# A nanobody against a tetratricopeptide repeat protein

The target is a tetratricopeptide TPR_2 repeat protein from Nostocales, possibly just one domain of it.

Target sequence: MIKYEQGDKETAIKQWQKAMKIDNKSAEPILALAVALYTKGEQQQAYQLAETALKLDKNFADTNFLKKNLWGDKIIADTQKLLSTPKMKTLLSQLR

The site is mostly helical. It offers hydrophobic side chains (Ile13, Met20, Ile30, Leu33, Leu37, Leu49) alongside polar ones (Gln17, Gln44, Gln45, Gln48, Thr52), with Asn24 and Glu42 in loops. All structures and binding outcomes here are computed, not measured.

The binder is a 112-residue nanobody, numbered sequentially along its chain instead of by an antibody scheme.

Starting design: EVQLVESGGGLVQAGGSLRLSCVASGIGANLDVMAWYRQPPGNERDWVATIIGRILVYADSVKGRFTVSRDNAKNTLYLQMNSLEPEDTATYYCWDILQDIWGQGTLVTVSS

Predicted structure:
């Protein structure tokens, strides 16, 4: 998370990749990658990864939950942008 | 120094099948976070599928027809393409998302 806040998204992605080798069903690194891809313009890919992450743990859609998991302000803001899109609102409503 | 080489493309009739391979080599080669993209003639690259560990996601246009698999012993990522349509005609690329490395592509032509 620290590297994302400093704008070094590529290094942050490598750290999330390492976390996924320990637990490849973890919602946290998958959502973080989705957010990074969304900011790079990979919108459809980001939507599918974010949906996958939130199916694993829907608590990651909650800003307070992200703060408890030590996500920085920049990545939280970018996450809110992604989850507020019409596509993601539709996908998240279907998880109910 | 990671290199990706796609193969398995060719000419196939509509309704047919092909399996593409993406072989990774070099120091740091890793298939944990990979994608398939395609570029139809005269068009921009389109996302096809992504694999993250054991999680697979697909673009809506290929769901149910294409399957991604991985053989770590061979350092090879596969794309099994079934029920091919002329609209699937494109150059297919594999992409190491985290290293931002692309293969050179393999051409798939689907005739009607």
């Amino acid at each position: 998370m620290i590297k994302y806040e400093q704008g070094d998204k590529e290094t942050a992605i490598k750290q999330w990749q390492k976390a996924m080798k320990i637990d490849n069903k973890s919602a946290e690194p998958i959502l973080a990658l989705a957010v990074a891809l969304y900011t790079k313009g990979e919108q459809q890919q980001a939507y599918q990864l974010a949906e996958t992450a939130l199916k694993l743990d829907k608590n990651f859609a909650d800003t307070n939950f992200l703060k408890k998991n030590l996500w920085g302000d920049k990545i939280i803001a970018d996450t809110q942008k992604l989850l507020s899109t019409p596509k993601m609102k539709t996908l998240l409503s279907q998880l109910r | 120094e990671v290199q990706l080489v796609e193969s398995g493309g060719g000419l196939v009739q509509a309704g047919g099948s092909l399996r593409l391979s993406c072989v990774a080599s070099g120091i740091g080669a890793n298939l944990d976070v990979m994608a398939w993209y395609r570029q139809p003639p005269g068009n921009e690259r389109d996302w096809v599928a992504t694999i993250i560990g054991r999680i697979l996601v697909y673009a809506d246009s290929v769901k149910g027809r294409f399957t991604v698999s991985r053989d770590n012993a061979k350092n090879t990522l596969y794309l099994q393409m079934n029920s091919l349509e002329p609209e699937d005609t494109a150059t297919y690329y594999c992409w190491d998302i985290l290293q931002d490395i692309w293969g050179q592509g393999t051409l798939v032509t689907v005739s009607s």

Its framework residues Tyr37 and Trp47 meet the target between Glu42 and Gln48, while CDR2 and CDR3 supply further contacts. Each variant is built from the best design so far and compared with it. Mutations are always in the binder, and the residues they contact are the target's.

## CDR1 and the face of CDR2

We begin with tyrosine in place of Asn30 and arginine in place of Val33, CDR1 residues that graze the target's Gln17 and Leu33, respectively. The variant shows a predicted loss in affinity. It has no reliable pose, so contacts cannot explain why, though both replacements demand more room.

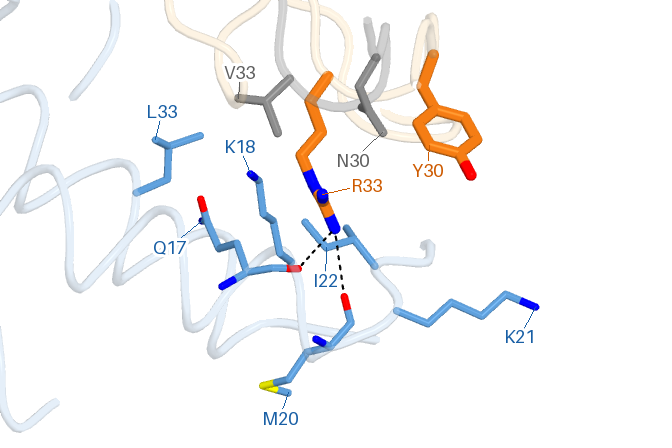
Arg33 and Tyr30 near the target's Gln17, Met20 and Leu33, with old side chains gray, new ones orange and target residues blue. Dashes in these pictures mark polar contacts in a single prediction; only those that persist from model to model count as bonds in the text.

Next comes tyrosine in place of Val33, beside the target's Leu33, with asparagine in place of Ile55, which rests on Ile30 and Thr52. The modelled interaction is severely undermined. No dependable pose emerges; crowding at 33 or lost packing at 55 could be responsible.

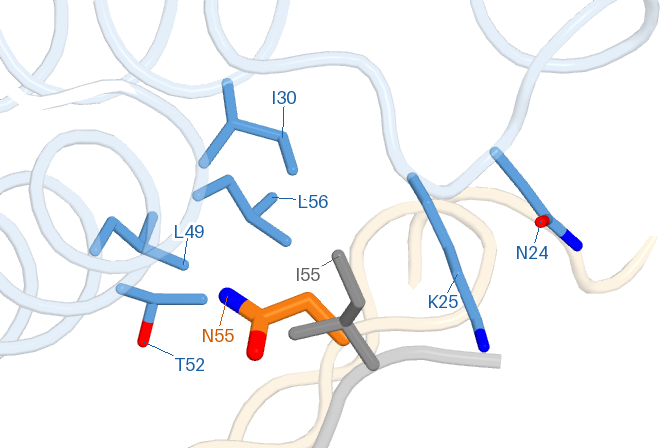
Asparagine in place of Ile55, overlaid on the earlier pose, near the target's Ile30 and Thr52.

The binder's Thr50 hydrogen-bonds to Gln45, and its Leu98 lies against Ile13 and Gln17. Proline in place of Thr50 and glycine in place of Leu98 make for a much worse predicted binder. Its placement is uncertain, but proline has no hydroxyl for that bond and glycine no side chain to pack.

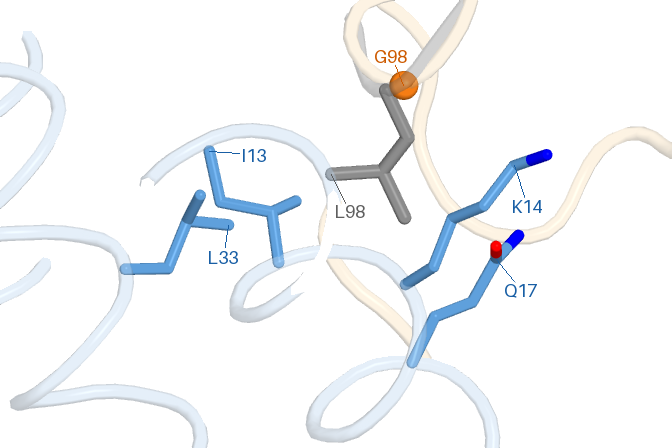
Glycine in place of Leu98, overlaid on the earlier pose, near the target's Ile13 and Gln17.

Now take glutamate in place of Ala35, which brushes Gln45, and glutamine in place of Val57, which sits against Gln48 and Leu49. From what the model says, the pair likely diminishes binding greatly. With no trustworthy pose, we can only suspect that these longer, polar side chains fit poorly.

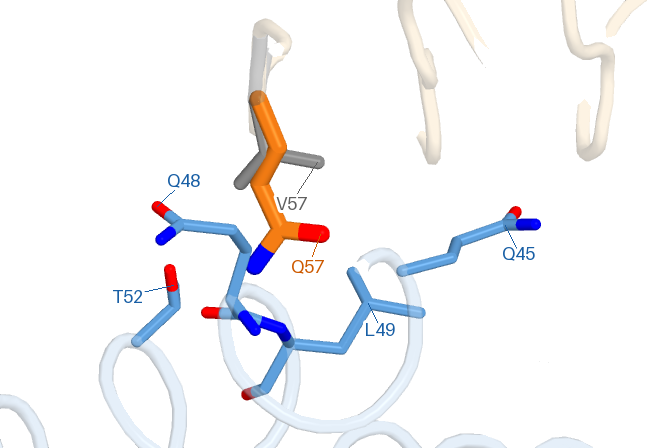
Glutamine in place of Val57, overlaid on the earlier pose, near the target's Gln48 and Leu49.

Another variant has lysine in place of Arg54, which just reaches Asn24, and threonine in place of Val57, the partner of Gln48 and Leu49. It is predicted to be the far weaker binder, and its pose is unresolved. Threonine resembles valine in shape, so its polarity may matter, although the lysine could also be the cause. The starting design remains the best so far.

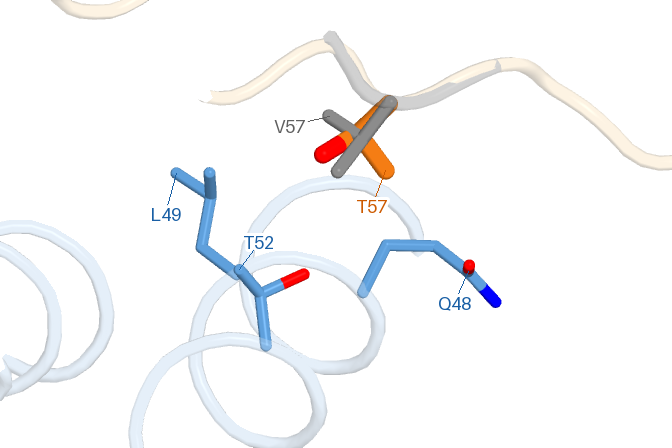
Threonine in place of Val57, overlaid on the earlier pose, beside the target's Gln48, Leu49 and Thr52.

## Around the target's Gln44

Consider tyrosine in place of Asp32, valine in place of Ile52 and tyrosine in place of Ala59. Asp32 has no steady partner, Ile52 covers Met20, Leu33 and Leu49, and Ala59 skims Gln44. The result is essentially no change in predicted affinity, and the mutations are not kept. Tyr32 meets Lys21, Val52 retains only Met20, and Tyr59 finds no lasting contact, so gains and losses may cancel.

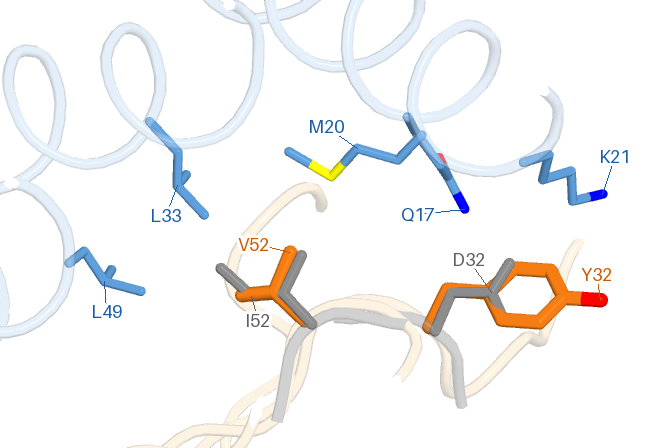
Val52 and Tyr32 with the target's Met20, Lys21, Leu33 and Leu49.

With lysine in place of Leu56, which has no regular target contact, and phenylalanine in place of Ala59, at the edge of Gln44, the modelled interaction is reinforced. Lys56 stays clear of the target, while Phe59 packs against Gln44. A flat ring suits a glutamine side chain, making it the likelier contributor, though the two are not tested apart. Both carry forward in the best design so far.

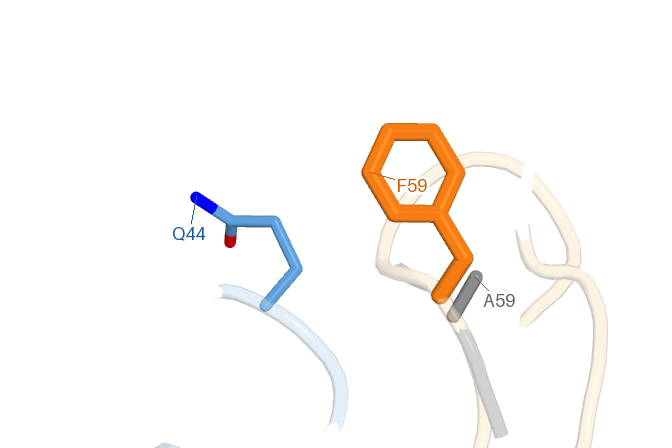
Phenylalanine in place of Ala59, beside the target's Gln44.

Phe59 now lies on Gln44, and the binder's Ile97 lightly touches Leu33, Leu37 and Gln45. Tryptophan in place of Phe59 and valine in place of Ile97 make for a worse predicted binder. Trp59 only grazes Gln44, and Val97 no longer reaches Gln45. The bigger ring may fit less closely, and the shorter valine fills less space.

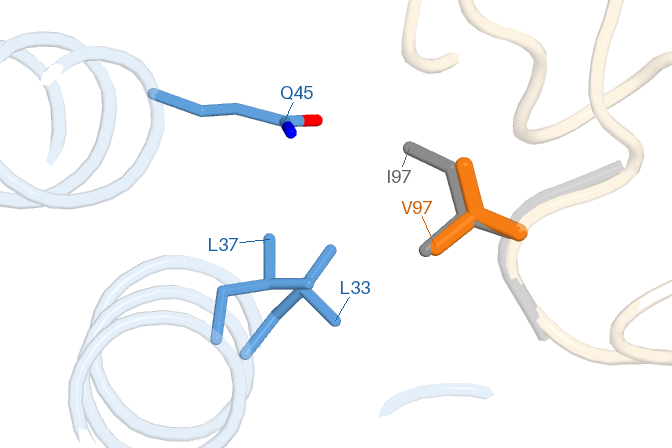
Valine in place of Ile97, near the target's Leu33, Leu37 and Gln45.

The following variant has asparagine in place of Phe59, on Gln44, and serine in place of Leu98, on Ile13 and Gln17. The model suggests that this diminishes binding. Asn59 hydrogen-bonds to Gln44, Ser98 touches Lys14 and hydrogen-bonds to Gln17, and the binder's Val33 also meets Gln17, but the Ile13 contact is gone. Hydrogen bonds must compete with water, and these probably do not repay the lost packing.

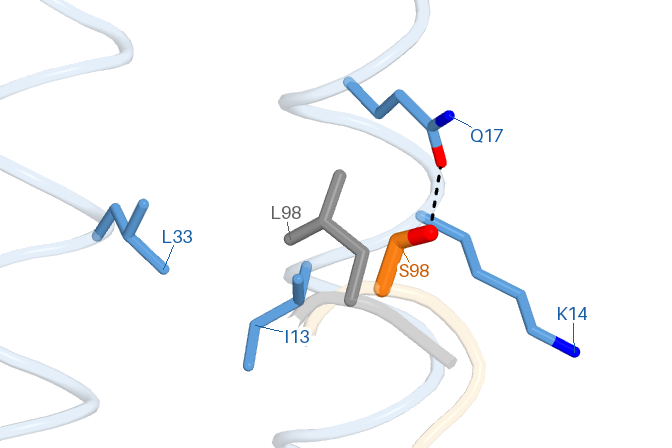
Serine in place of Leu98, among the target's Ile13, Lys14 and Gln17.

## CDR2 and CDR3 along the helices

Here we have alanine in place of Val33, glutamate in place of Thr50 and valine in place of Ile52. The originals respectively brush Leu33, hydrogen-bond to Gln45, and cover Met20, Leu33 and Leu49. The variant is expected to be the much weaker binder and has no convincing pose. Val52 has already appeared without a net penalty, so suspicion falls on the other mutations, especially a charge near the target's leucines.

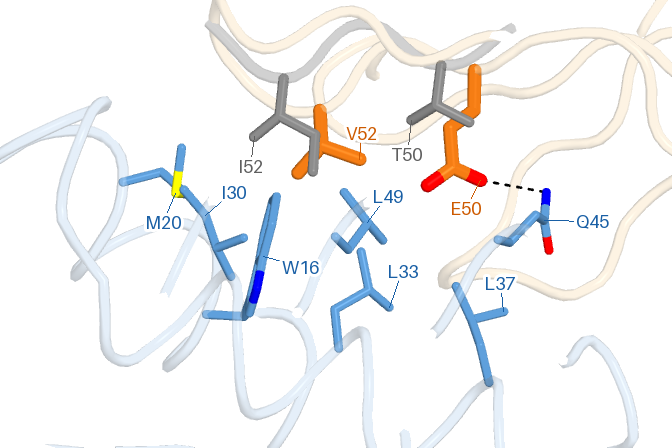
Val52 and Glu50 near the target's Met20, Leu33, Gln45 and Leu49.

The binder's Gly53 has no steady contact, and Ile97 skims Leu33, Leu37 and Gln45. Glutamate in place of Gly53 with proline in place of Ile97 gives a large predicted loss in affinity. Glu53 reaches Met20, while Pro97 keeps only a light touch on Leu37. Losing a glycine and adding a proline both restrict the backbone, so the loops may be strained.

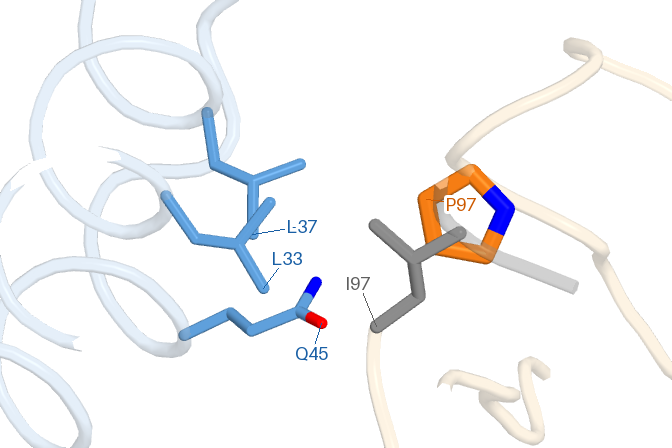
Proline in place of Ile97, near the target's Leu33, Leu37 and Gln45.

With threonine in place of Ile55, on Ile30 and Thr52, and tyrosine in place of Val57, on Gln48 and Leu49, the computed interaction is undermined. Tyr57 keeps valine's partners and adds packing and a hydrogen bond with Thr52, and the backbone of the binder's Tyr58 bonds to Gln48. Thr55, however, loses steady contact, which may outweigh these additions.

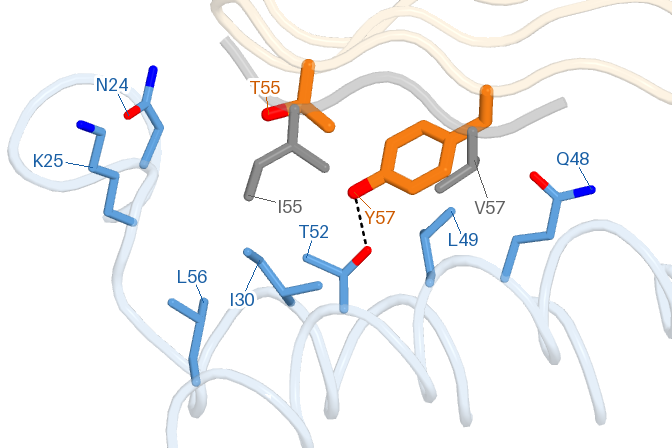
Tyr57 and Thr55 with the target's Ile30, Gln48, Leu49 and Thr52.

The binder's Arg54 sits near the like-charged Lys25, Val57 meets Gln48 and Leu49, and Leu98 meets Ile13 and Gln17. Asparagine in place of Arg54, arginine in place of Val57 and asparagine in place of Leu98 make for a far worse predicted binder. No pose is credible. Any relief of repulsion is perhaps swamped by the loss of hydrophobic side chains.

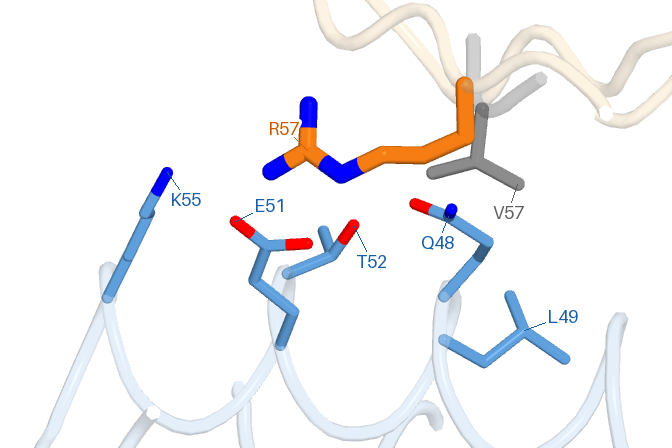
Arginine in place of Val57, near the target's Gln48, Leu49 and Thr52.

Next is asparagine in place of Thr50, the partner of Gln45, with asparagine in place of the noncontacting Gly53 and alanine in place of Leu98, on Ile13 and Gln17. According to the model, binding likely falls sharply. Yet Asn50 still bonds to Gln45, Asn53 bonds to Met20's backbone and touches Asn24, and CDR1 gains contacts with Gln17 and Lys21. Ala98 trades Ile13 for Lys14. That exchange or the missing glycine may be costly, but the contacts do not explain so large a drop.

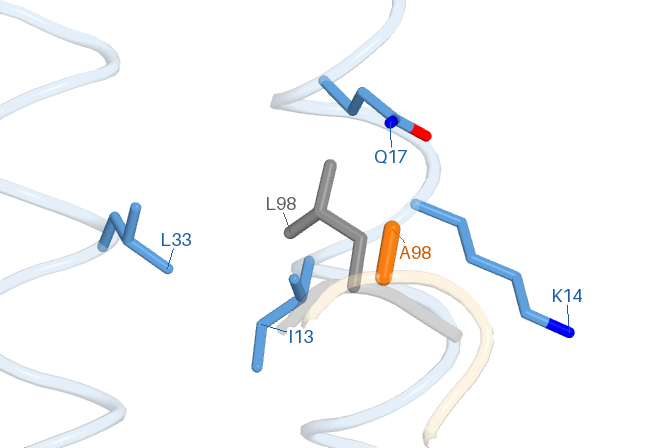
Alanine in place of Leu98, near the target's Ile13, Lys14 and Gln17.

We turn to asparagine in place of Ile52, threonine in place of Val57 and isoleucine in place of Leu98. The originals pack around Met20, Leu49 and Ile13, respectively. This variant is predicted to be the far weaker binder, with no settled pose. Polar groups facing the target's Met20 and leucines are a plausible cause. The best design so far is still the one with Lys56 and Phe59.

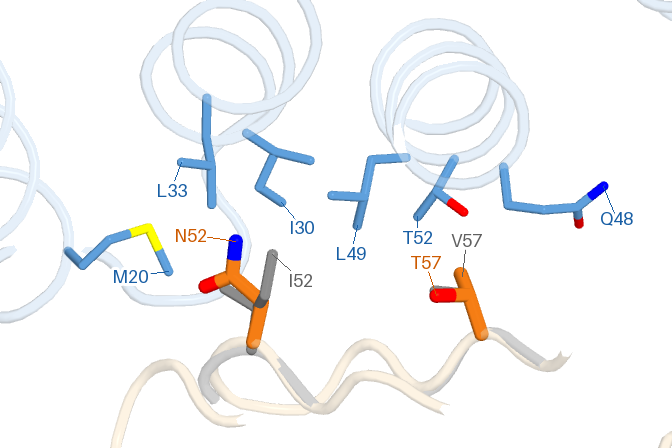
Asn52 and Thr57, overlaid on the earlier pose, near the target's Met20, Leu33 and Leu49.

## The Met20 patch and its surroundings

This variant has threonine in place of Val33, which grazes Leu33; valine in place of Ile52, which covers Met20, Leu33 and Leu49; and glutamine in place of Trp95, which rests on Leu37. The outcome is a predicted gain in affinity. Thr33 brushes Met20 and Leu33, Val52 packs only on Met20, and Gln95 has no steady partner. Packing shrinks, so the contacts do not explain the gain. All three mutations carry forward.

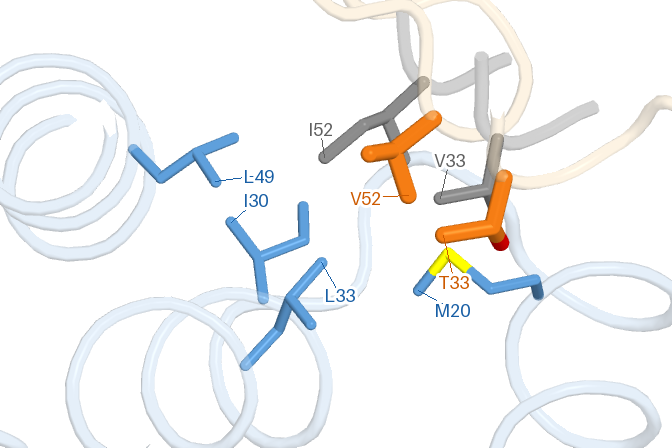
Val52 and Thr33 with the target's Met20, Leu33 and Leu49.

The binder's Val52 touches Met20, Phe59 lies on Gln44, and Gln99 skims Ile13. With leucine in place of Val52, asparagine in place of Phe59 and isoleucine in place of Gln99, the modelled interaction is strongly undermined. Leu52 regains Leu33 and Leu49, and the binder's Asp32 and Asp60 pick up Lys21 and a salt bridge to Lys87, respectively. But Asn59 hardly reaches Gln44, and Ile99 has no lasting contact. Losing the ring may contribute, as with the earlier Asn59 variant.

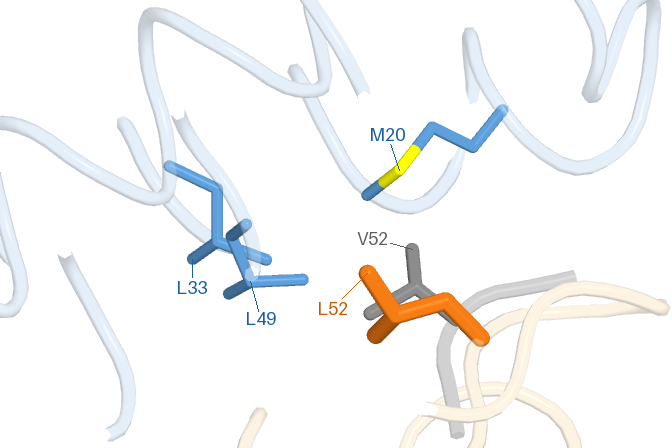
Leucine in place of Val52, among the target's Met20, Leu33 and Leu49.

Alanine in place of Val57, on Gln48 and Leu49, and arginine in place of Gln99, near Ile13, make for a worse predicted binder. Arg99 touches Ile13 as lightly as glutamine does, while Ala57 only grazes valine's partners. Alanine is probably too small to fill this position.

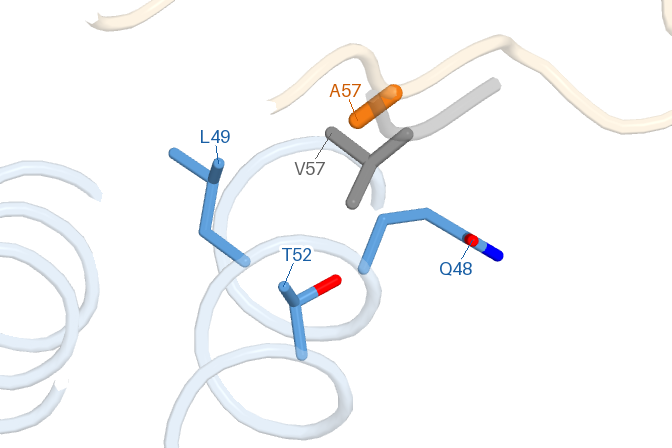
Alanine in place of Val57, near the target's Gln48 and Leu49.

Now consider glutamate in place of Ile55, which rests on Ile30 and Thr52, and lysine in place of Gln99, which brushes Ile13. From what the model says, the pair likely enhances binding. Glu55 keeps both partners and adds the target's Leu56, and Lys99 grazes Lys14. Elsewhere, the binder's Thr33 bonds to Gln17 and its Leu98 packs on Lys14. Glutamate may have a reach that asparagine and threonine lack, though neither mutation is tested alone. Both are kept.

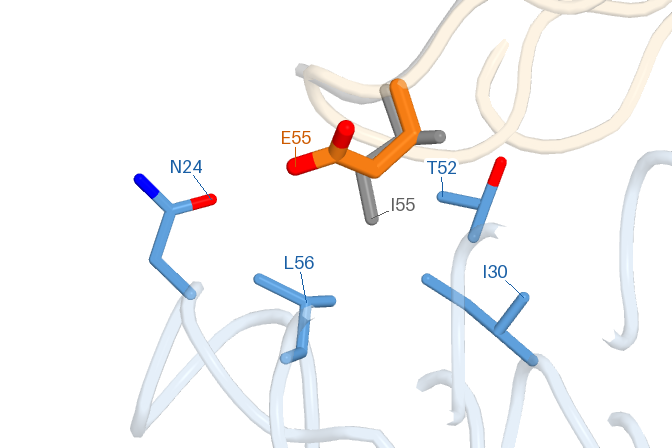
Glutamate in place of Ile55, with the target's Ile30, Thr52 and Leu56.

## What the target wants

That last variant is the best overall, with a confidently modelled interface and far better predicted binding than the start. It carries Thr33, Val52, Glu55, Lys56, Phe59, Gln95 and Lys99.

Final design: EVQLVESGGGLVQAGGSLRLSCVASGIGANLDTMAWYRQPPGNERDWVATIVGREKVYFDSVKGRFTVSRDNAKNTLYLQMNSLEPEDTATYYCQDILKDIWGQGTLVTVSS

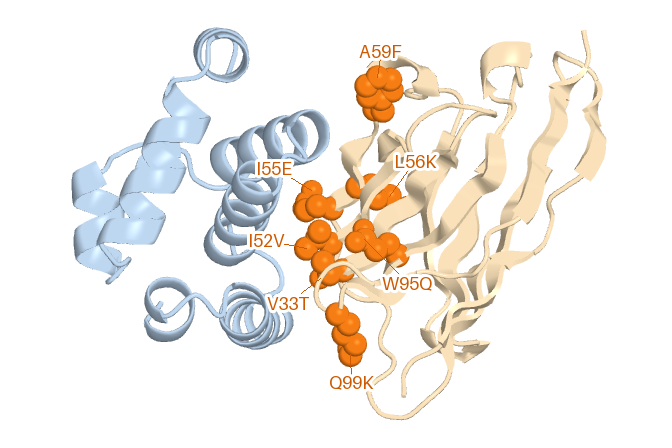
The final complex, with the target pale blue, the binder pale orange and side chains that differ from the start as orange spheres.

The predictions favor keeping the binder's Thr50 against the target's Gln45, Val57 against Gln48 and Leu49, and Leu98 against Ile13, Lys14 and Gln17. Every variant altering one of these fares worse, although always alongside other mutations. The framework's Tyr37 and Trp47, never varied, contact the stretch from Glu42 to Gln48, and its Lys63 hydrogen-bonds to Gln48.

Around these, the predictions favor a compact hydrophobic side chain at binder position 52 for Met20, phenylalanine at 59 for Gln44, a small hydrogen-bonding residue at 33 for Gln17, and enough length at 55 to reach Ile30 and Thr52. They disfavor bulk at 33, proline at 50 or 97, replacing Gly53, and trading the packing at 57, 59 or 98 for polar contacts.